The target was a TraR/DksA family transcriptional regulator from Gammaproteobacteria, possibly a single domain of it: MVDRLDKLLTLKEELSARIAKINTELHNRRTSGKFSEQVVDRQNDDVLLNLKSEAEQELEQINHALTKIENSVYGICEKCHGKISSERLDAIPFAANCRNCFE

The starting binder was a 125-residue nanobody: QVQLVESGGGSVQAGGSLRLSCAASGTSIEAYNFGWFRQAPGKEREGVAALNQARLKRYYADSVKGRFTVSLDNAKNTVYLQMNSLKPEDTALYYCAALPAIRLRVGLSTQYDYWGQGTQVTVSA

Predicted complex (target, then binder):
Amino acid sequence: MVDRLDKLLTLKEELSARIAKINTELHNRRTSGKFSEQVVDRQNDDVLLNLKSEAEQELEQINHALTKIENSVYGICEKCHGKISSERLDAIPFAANCRNCFE
Amino acid sequence: QVQLVESGGGSVQAGGSLRLSCAASGTSIEAYNFGWFRQAPGKEREGVAALNQARLKRYYADSVKGRFTVSLDNAKNTVYLQMNSLKPEDTALYYCAALPAIRLRVGLSTQYDYWGQGTQVTVSA
């Protein structure tokens, strides 16, 4: 439990820093004055926005797992209410569902 | 330390089927997300299919959706790509790749840490 809490908090910090770095990169690119740089920047902005969206979704899952710890339901599958395996939680501390609920 | 070995490639006529295997060693496949990528001669490597372990979700490129299925077998520590209704444009060198399961992004090849050597798929008209 404590080891997985520490892992979740570390992941949260890492993702928050990643999002901040992407926001900085988006800001820096939008201040370019060259037309050819602006065209390239728009293509890169789409990639950066997709990367940001994925990181925000990851952060949401981590925050959800932290809430499950506070509510004493960490490690319980949200679909079947069975236990999520220790091996799965070691690999993915924010896993919300057990492997048997794979769609 | 993690090693990925693809197999199951070969030659087949259009409309045929092949199943690619990606055997993992040095780790459990539960610890990784997996992607299948392909590269035709003179073209950029492109994503074909991916498996996100945290979301328990499968993703496919539009060009293969409905024809290809990614799956896994934990007991054999192996990831599969079932390829049906094959077309000549599916001809390429196919790669299995892995990145840690705590990462949700699975579609960008530069995110993957471990790669297999590739297996050739050739589809004749």

The site on the target combined a polar helical stretch (N50, S53, E54, Q57, E58, Q61), a hydrophobic patch (A91, I92, P93, F94) near the charged E87 and R88, and a C-terminal region carrying N97, R99, F102 and E103. Residues are numbered sequentially along each chain, without an antibody scheme. All structures and binding effects here are computed predictions and may be mistaken.

## Variant 1: all three loops

In the modelling, S28E, L56W and R105K together appeared neutral for binding. Neither the start nor this variant, with a swap in each binding loop (CDR), could be placed reliably on the target. The start remained the working design.

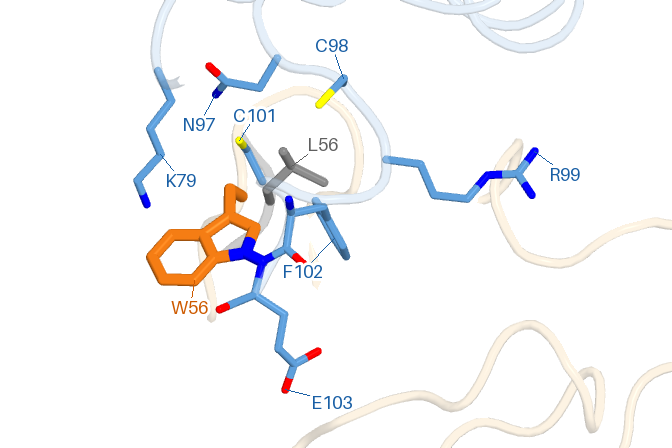
L56W near target N97, R99 and F102, with the old side chain gray, the new one orange and target residues blue. Dashes in these pictures mark polar contacts in a single prediction; the text counts only contacts that most of the models share.

## Variant 2: CDR3

Next came A101Y, I102V and L104N, and the predicted call was reduced binding. The swaps added a ring, shortened a branched side chain and made a leucine polar, but no dependable pose explained the drop. They were discarded.

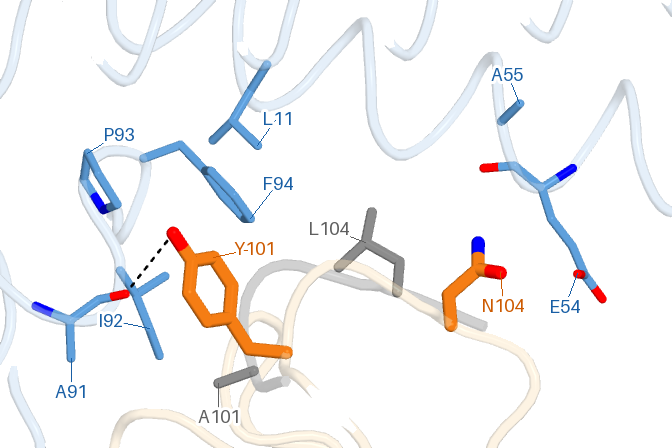
A101Y and L104N with target E54, I92 and F94.

## Variant 3: rearranging charges

Introducing E30K, R55L and L104R left predicted affinity about the same. Charge changed in every loop, yet the binder's placement stayed uncertain, and none of the swaps was kept.

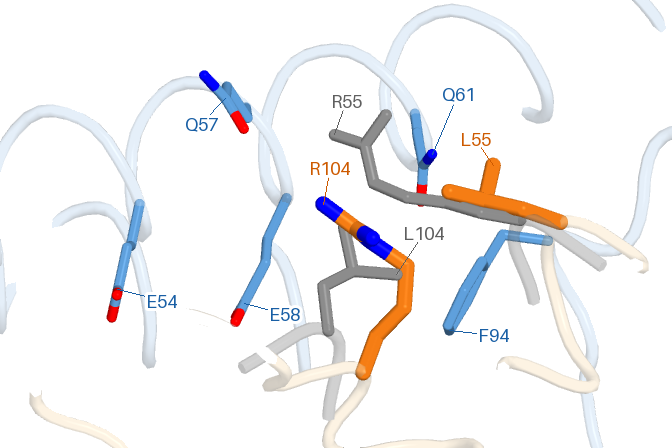
L104R and R55L with target Q57, E58 and Q61.

## Variant 4: positions 55 and 104

R55S with L104Y was predicted to be unfavorable. CDR2 lost a positive charge and CDR3 gained an aromatic ring, again without trustworthy contacts to interpret. The start stayed in place.

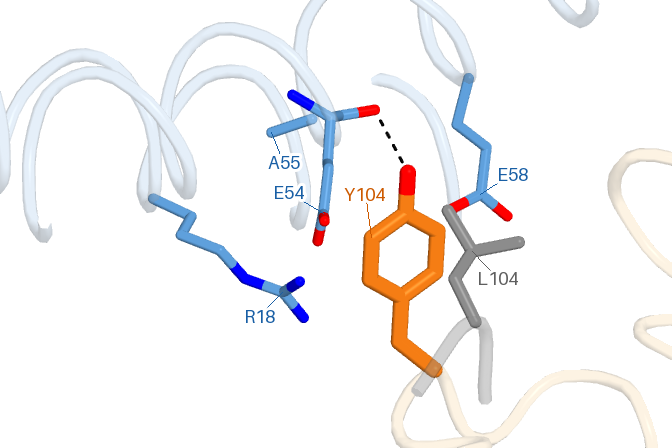
L104Y near target R18, E54 and E58, with the old binder overlaid on the new pose.

## Variant 5: two histidines

L56H and L104H appeared to compromise modelled binding. Both traded a hydrophobic leucine for a more polar ring, though the unresolved pose left the cause open. The leucines stayed.

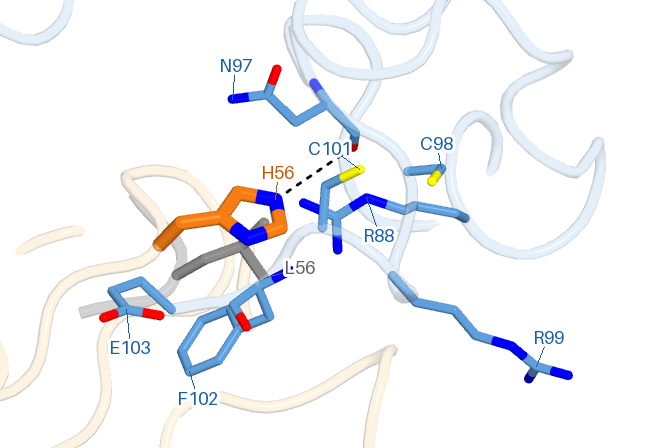
L56H with target R88, R99 and F102.

## Variant 6: positions 52 and 101

For N52A with A101S, the prediction was much stronger binding, and this became the working design. A well-defined pose emerged, with binder S101 resting against target I92. Binder A52 made no lasting contact, so any benefit from it was presumably indirect, perhaps through the shape of CDR2. The two swaps arrived together and cannot be credited separately.

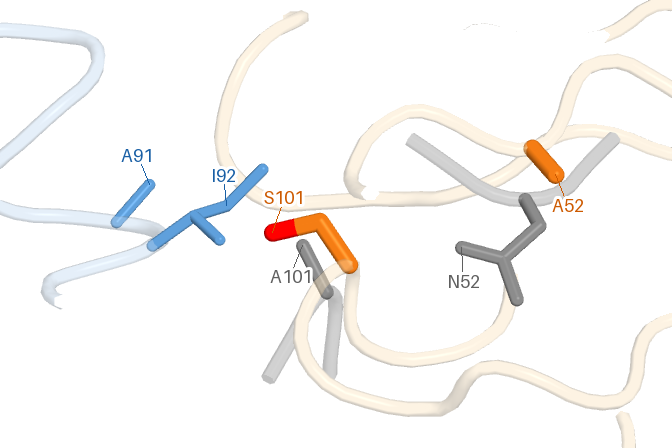
A101S and N52A with target A91 and I92.

## Variant 7: positions 53 and 104

Introducing Q53R and L104A sharply decreased predicted affinity, and both were dropped. Binder Q53 had made a backbone hydrogen bond to target R88, while binder L104 had lain against target Q57 and E58, its backbone bonded to the latter. The variant had no reliable pose. An arginine near target R88 may have been repelled, and alanine offered little surface for packing.

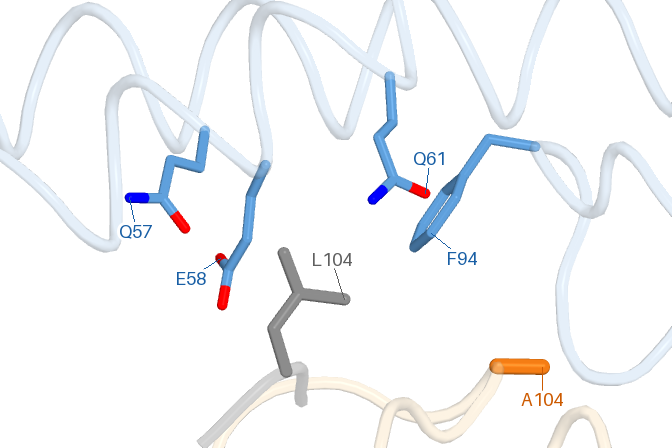
L104A near target Q57, E58 and F94, with the variant overlaid on the earlier pose.

## Variant 8: three polar replacements

A31S, L51Q and L99R were favorable for predicted binding and joined the working design. Binder L99 had lacked a stable partner, whereas the new arginine formed a salt bridge with target E54. Binder Q51 packed against target F102, which leucine had only grazed, and position 31 still just brushed target A91. Binder R103 also settled against target E58. Pairing a positive charge with the acidic helix plausibly helped, though no swap was tested alone.

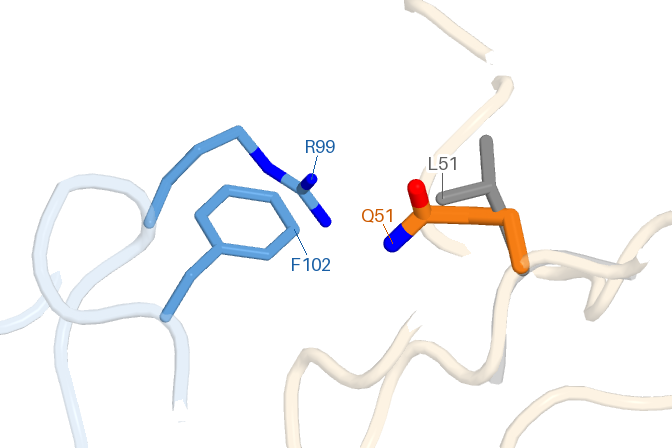
L51Q with target R99 and F102.

## Variant 9: positions 34 and 55

In the model, F34W and R55L appeared to boost binding greatly, and both were carried forward. Their own contacts explained little. Position 34 had no consistent target contact before or after, and position 55 went from skimming target Q57, Q61 and E103 to skimming only Q61.

The gains lay in CDR3, where binder R103 formed a salt bridge with target E54, and binder R105 hydrogen-bonded to target S53 and the backbone of target N50. The swaps may have helped that loop seat on the helix.

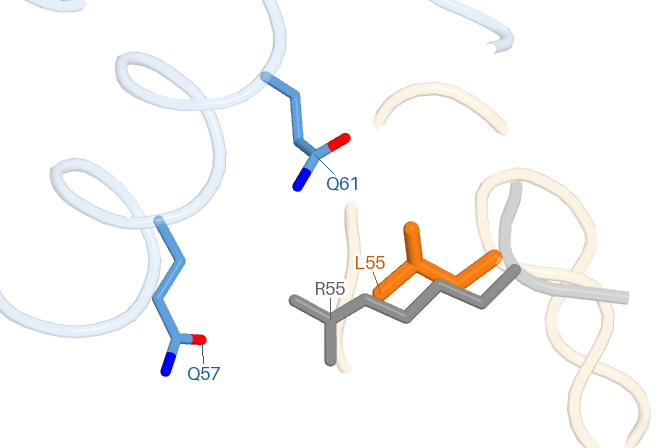
R55L with target Q57 and Q61.

## Variant 10: positions 30, 53 and 102

The predicted call on E30D, Q53W and I102L was much weaker binding, so the working design stood. Binder E30 had formed salt bridges with target R88 and R99, binder Q53 had hydrogen-bonded to the same arginines, and binder I102 had leaned on target F94. Afterward the pose became uncertain. The bulky tryptophan was one suspect, but shortening the acid or moving a hydrophobic branch could also have spoiled the fit.

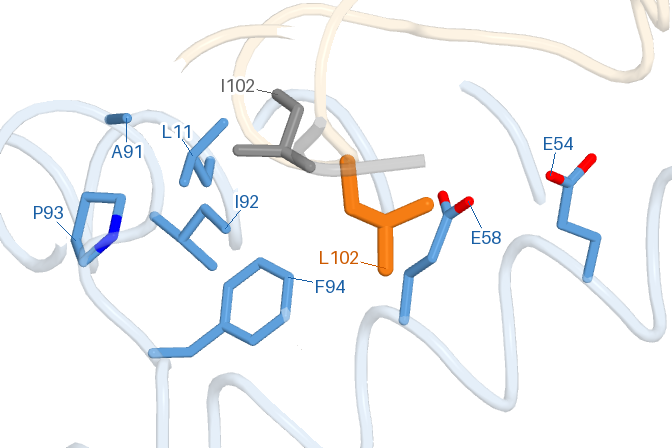
I102L near target I92, P93 and F94, with the variant overlaid on the earlier pose.

## Variant 11: two smaller residues

Introducing E30D and L104G lowered computed affinity steeply, and neither was kept. Binder D30 retained both salt bridges but no longer packed against target E87. Binder G104 held its backbone bond to target E58 while losing leucine's packing on target Q57, E58 and F94. The pose shifted, parting binder S101 from target I92 and breaking the backbone bond from binder A54 to target R88. New contacts elsewhere apparently could not compensate.

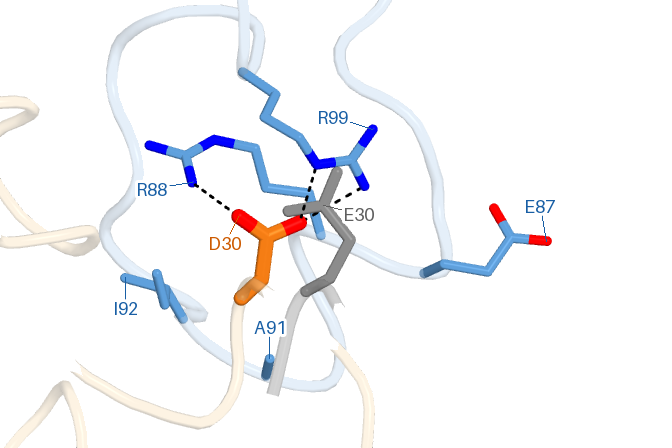
E30D with target E87, R88 and R99.

## Variant 12: positions 55 and 58

L55R with R58V was strongly unfavorable in the prediction and was set aside. Where leucine had hardly met the target, binder R55 made salt bridges with target E78 and E103 and further contacts around target N97. But binder V58 lost arginine's packing on target F102, and the shifted pose pulled binder L56 off target R88. Attractive new salt bridges may have come at the expense of the existing fit.

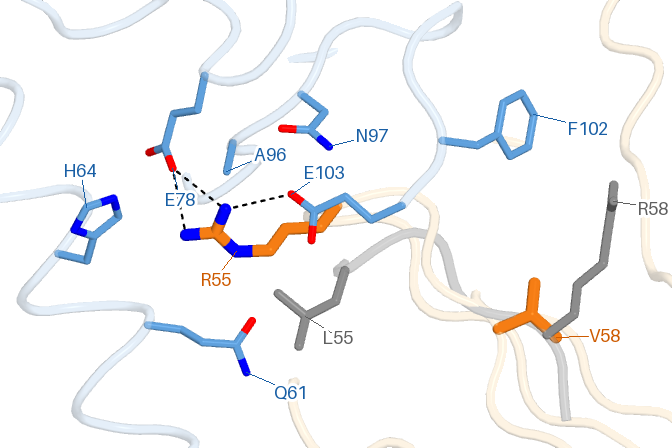
L55R and R58V with target E78, N97, F102 and E103.

## Variant 13: positions 56 and 103

L56G and R103F appeared to weaken modelled binding and were not retained. Binder L56 had nestled among target R88, N97, R99 and F102, whereas glycine offered only a backbone bond to target E103. Binder F103 merely grazed target E58, giving up arginine's salt bridges to target E54 and E58. Either loss could have outweighed the relief of removing a positive charge near target R18.

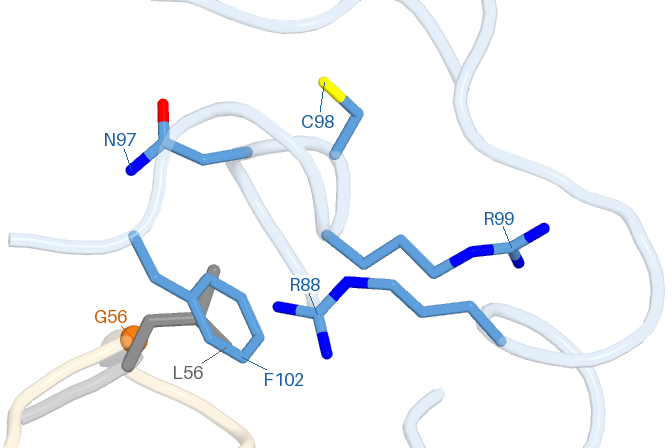
L56G with target R88, N97, R99 and F102.

## Variant 14: positions 56 and 99

For L56I with R99E, the forecast was greatly reduced binding, leaving the working design unchanged. Binder I56 still packed on target R99 and F102, but no longer on R88 or N97. Reversing the charge at binder position 99 removed its salt bridge to target E54, and binder R103 lost its bridge to that residue too. An acid probably suited this acidic surface poorly, although isoleucine may have shared the blame.

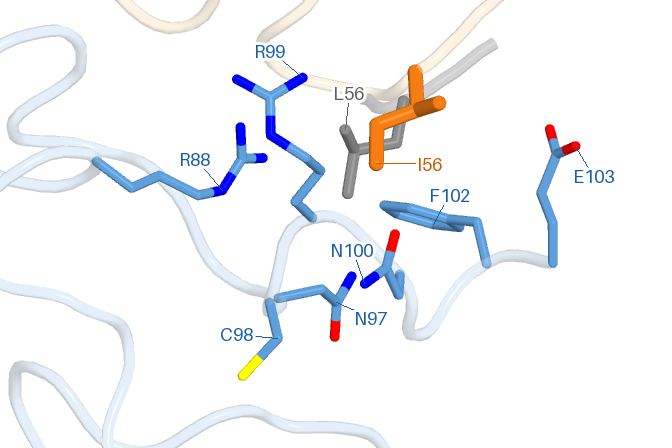
L56I with target R88, N97, R99 and F102.

## Variant 15: two phenylalanines

Putting Q53F and L56F into the binder cut predicted affinity sharply, and both were discarded. The original residues had supplied hydrogen bonds and packing around target R88 and R99, and the variant could not be placed with confidence. Two rigid rings may have crowded that region.

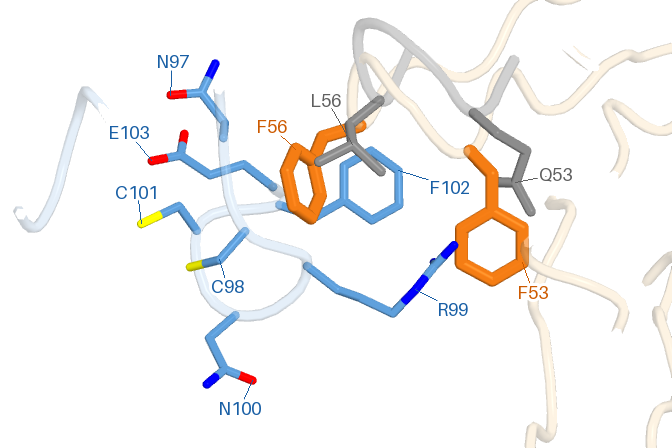
L56F and Q53F near target N97, R99 and F102, with the variant overlaid on the earlier pose.

## Variant 16: positions 51 and 53

Q51Y with Q53M was roughly neutral for predicted binding, so the glutamines stayed. Binder M53 kept the backbone bond to target R88 and exchanged a hydrogen bond to target R99 for packing on target I92. Binder Y51 only brushed target R99, and both it and binder R58 lost their packing on target F102. Meanwhile, binder S28 and N74 gained hydrogen bonds to target E87 and R99, respectively. Gains and losses seemed to balance, with flexible methionine perhaps fitting much as glutamine had.

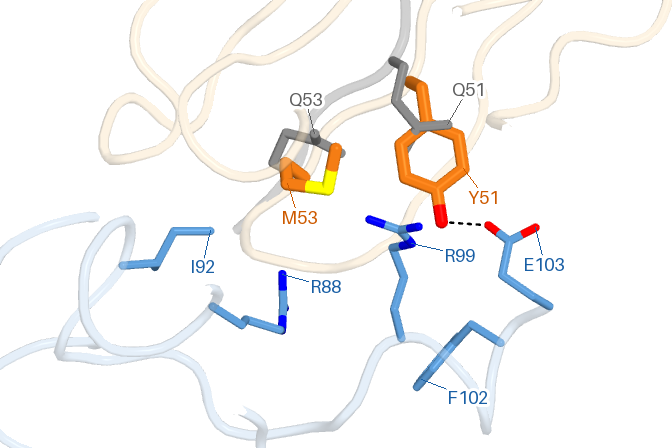
Q53M and Q51Y with target R88, I92, R99 and F102.

## Variant 17: two CDR3 arginines

By the computation, R103T and R105N appeared to impair binding, and the arginines were retained. Binder T103 packed along the helix and hydrogen-bonded to target E58, but could form no salt bridges. Binder N105 lost all of arginine's hold on target N50, S53, E54 and Q57, and neighboring binder L104 lost contacts as well. Short, neutral side chains likely lacked the reach and charge this helix favored.

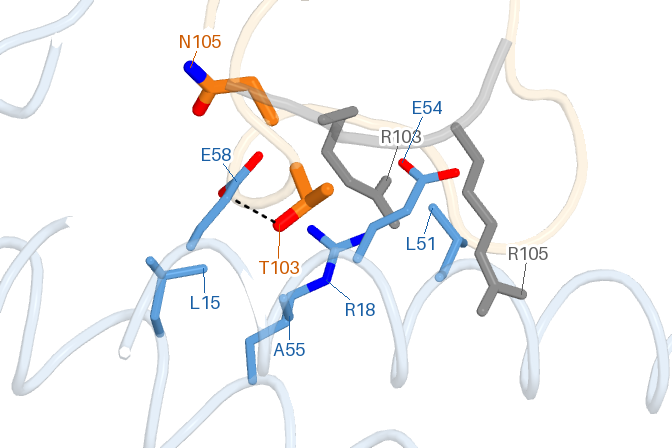
R103T and R105N near target R18, E54 and E58, with the old binder overlaid on the new pose.

## Variant 18: positions 30 and 52

E30D with A52N drew a prediction of far weaker binding and was dropped. Binder D30 again kept its salt bridges but left target E87. Unlike alanine, the restored binder N52 hydrogen-bonded to target E54, yet the pose moved and binder Q53 and A54 lost bonds to target R99 and R88, respectively. Asparagine may have favored a poorer arrangement, though E30D had also accompanied a shift in variant 11.

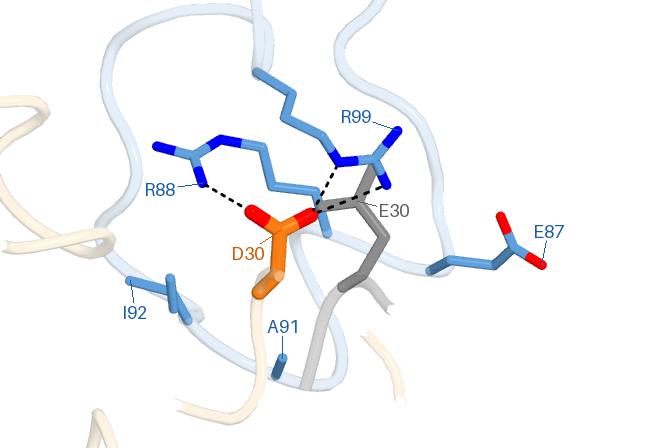
E30D with target E87, R88, I92 and R99.

## Variant 19: three reversions

Introducing S31A, R99L and S101A greatly decreased predicted affinity, and none was adopted. Binder A31 still grazed target A91, and binder A101 still packed on target I92, but binder L99 could not bridge to target E54. Farther away, binder E30 lost its bridge to target R88, and binder Q53 and L56 lost contacts with target R99. The missing arginine was the most visible explanation, though it was not isolated.

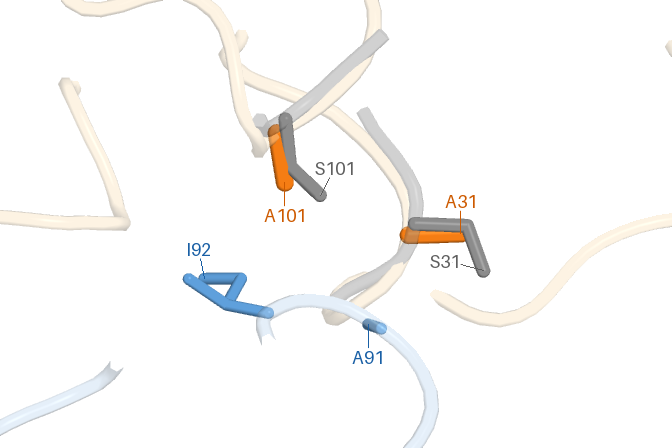
S101A and S31A with target A91 and I92.

## The resulting design

The best design was variant 9, predicted to bind far better than the start and with a confidently modelled interface. It carried A31S, F34W, L51Q, N52A, R55L, L99R and A101S.

Its sequence was: QVQLVESGGGSVQAGGSLRLSCAASGTSIESYNWGWFRQAPGKEREGVAAQAQALLKRYYADSVKGRFTVSLDNAKNTVYLQMNSLKPEDTALYYCAARPSIRLRVGLSTQYDYWGQGTQVTVSA

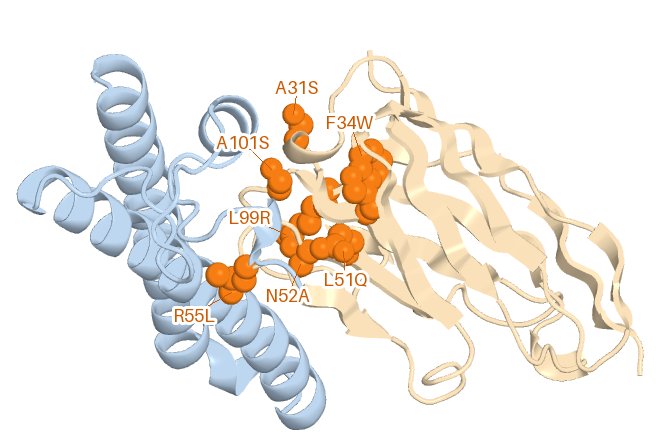
The final complex, with the target pale blue, the binder pale orange and side chains that differ from the start as orange spheres.

## What this target wants

The predictions favored long, positive side chains in CDR3 facing the target's acidic helix. Binder R99 paired with target E54, binder R103 with target E54 and E58, and binder R105 hydrogen-bonded along target N50, S53 and Q57. Among them, hydrophobic binder I102 and L104 covered target F94, and small binder S101 sat against target I92.

Around target R88 and R99, the favored binder residues were glutamate at 30, a flexible glutamine or methionine at 53, and leucine at 56, supported by the backbone of A54. Binder Q51 and R58 packed on target F102, though those contacts seemed replaceable. Binder W34, A52 and L55 made little direct contact but arrived with the largest predicted gains, which argues for keeping them.

The predictions disfavored variants that removed the binder's CDR3 arginines, stripped the side chain from 56 or 104, shortened E30, put arginine or an aromatic ring at 53, or restored N52 or R55. Because swaps always came in groups, these single-position preferences are inferences. Across the variants, preserving the fit at both the acidic helix and the target's arginine pair tended to serve predicted binding better than gaining new contacts in a shifted pose.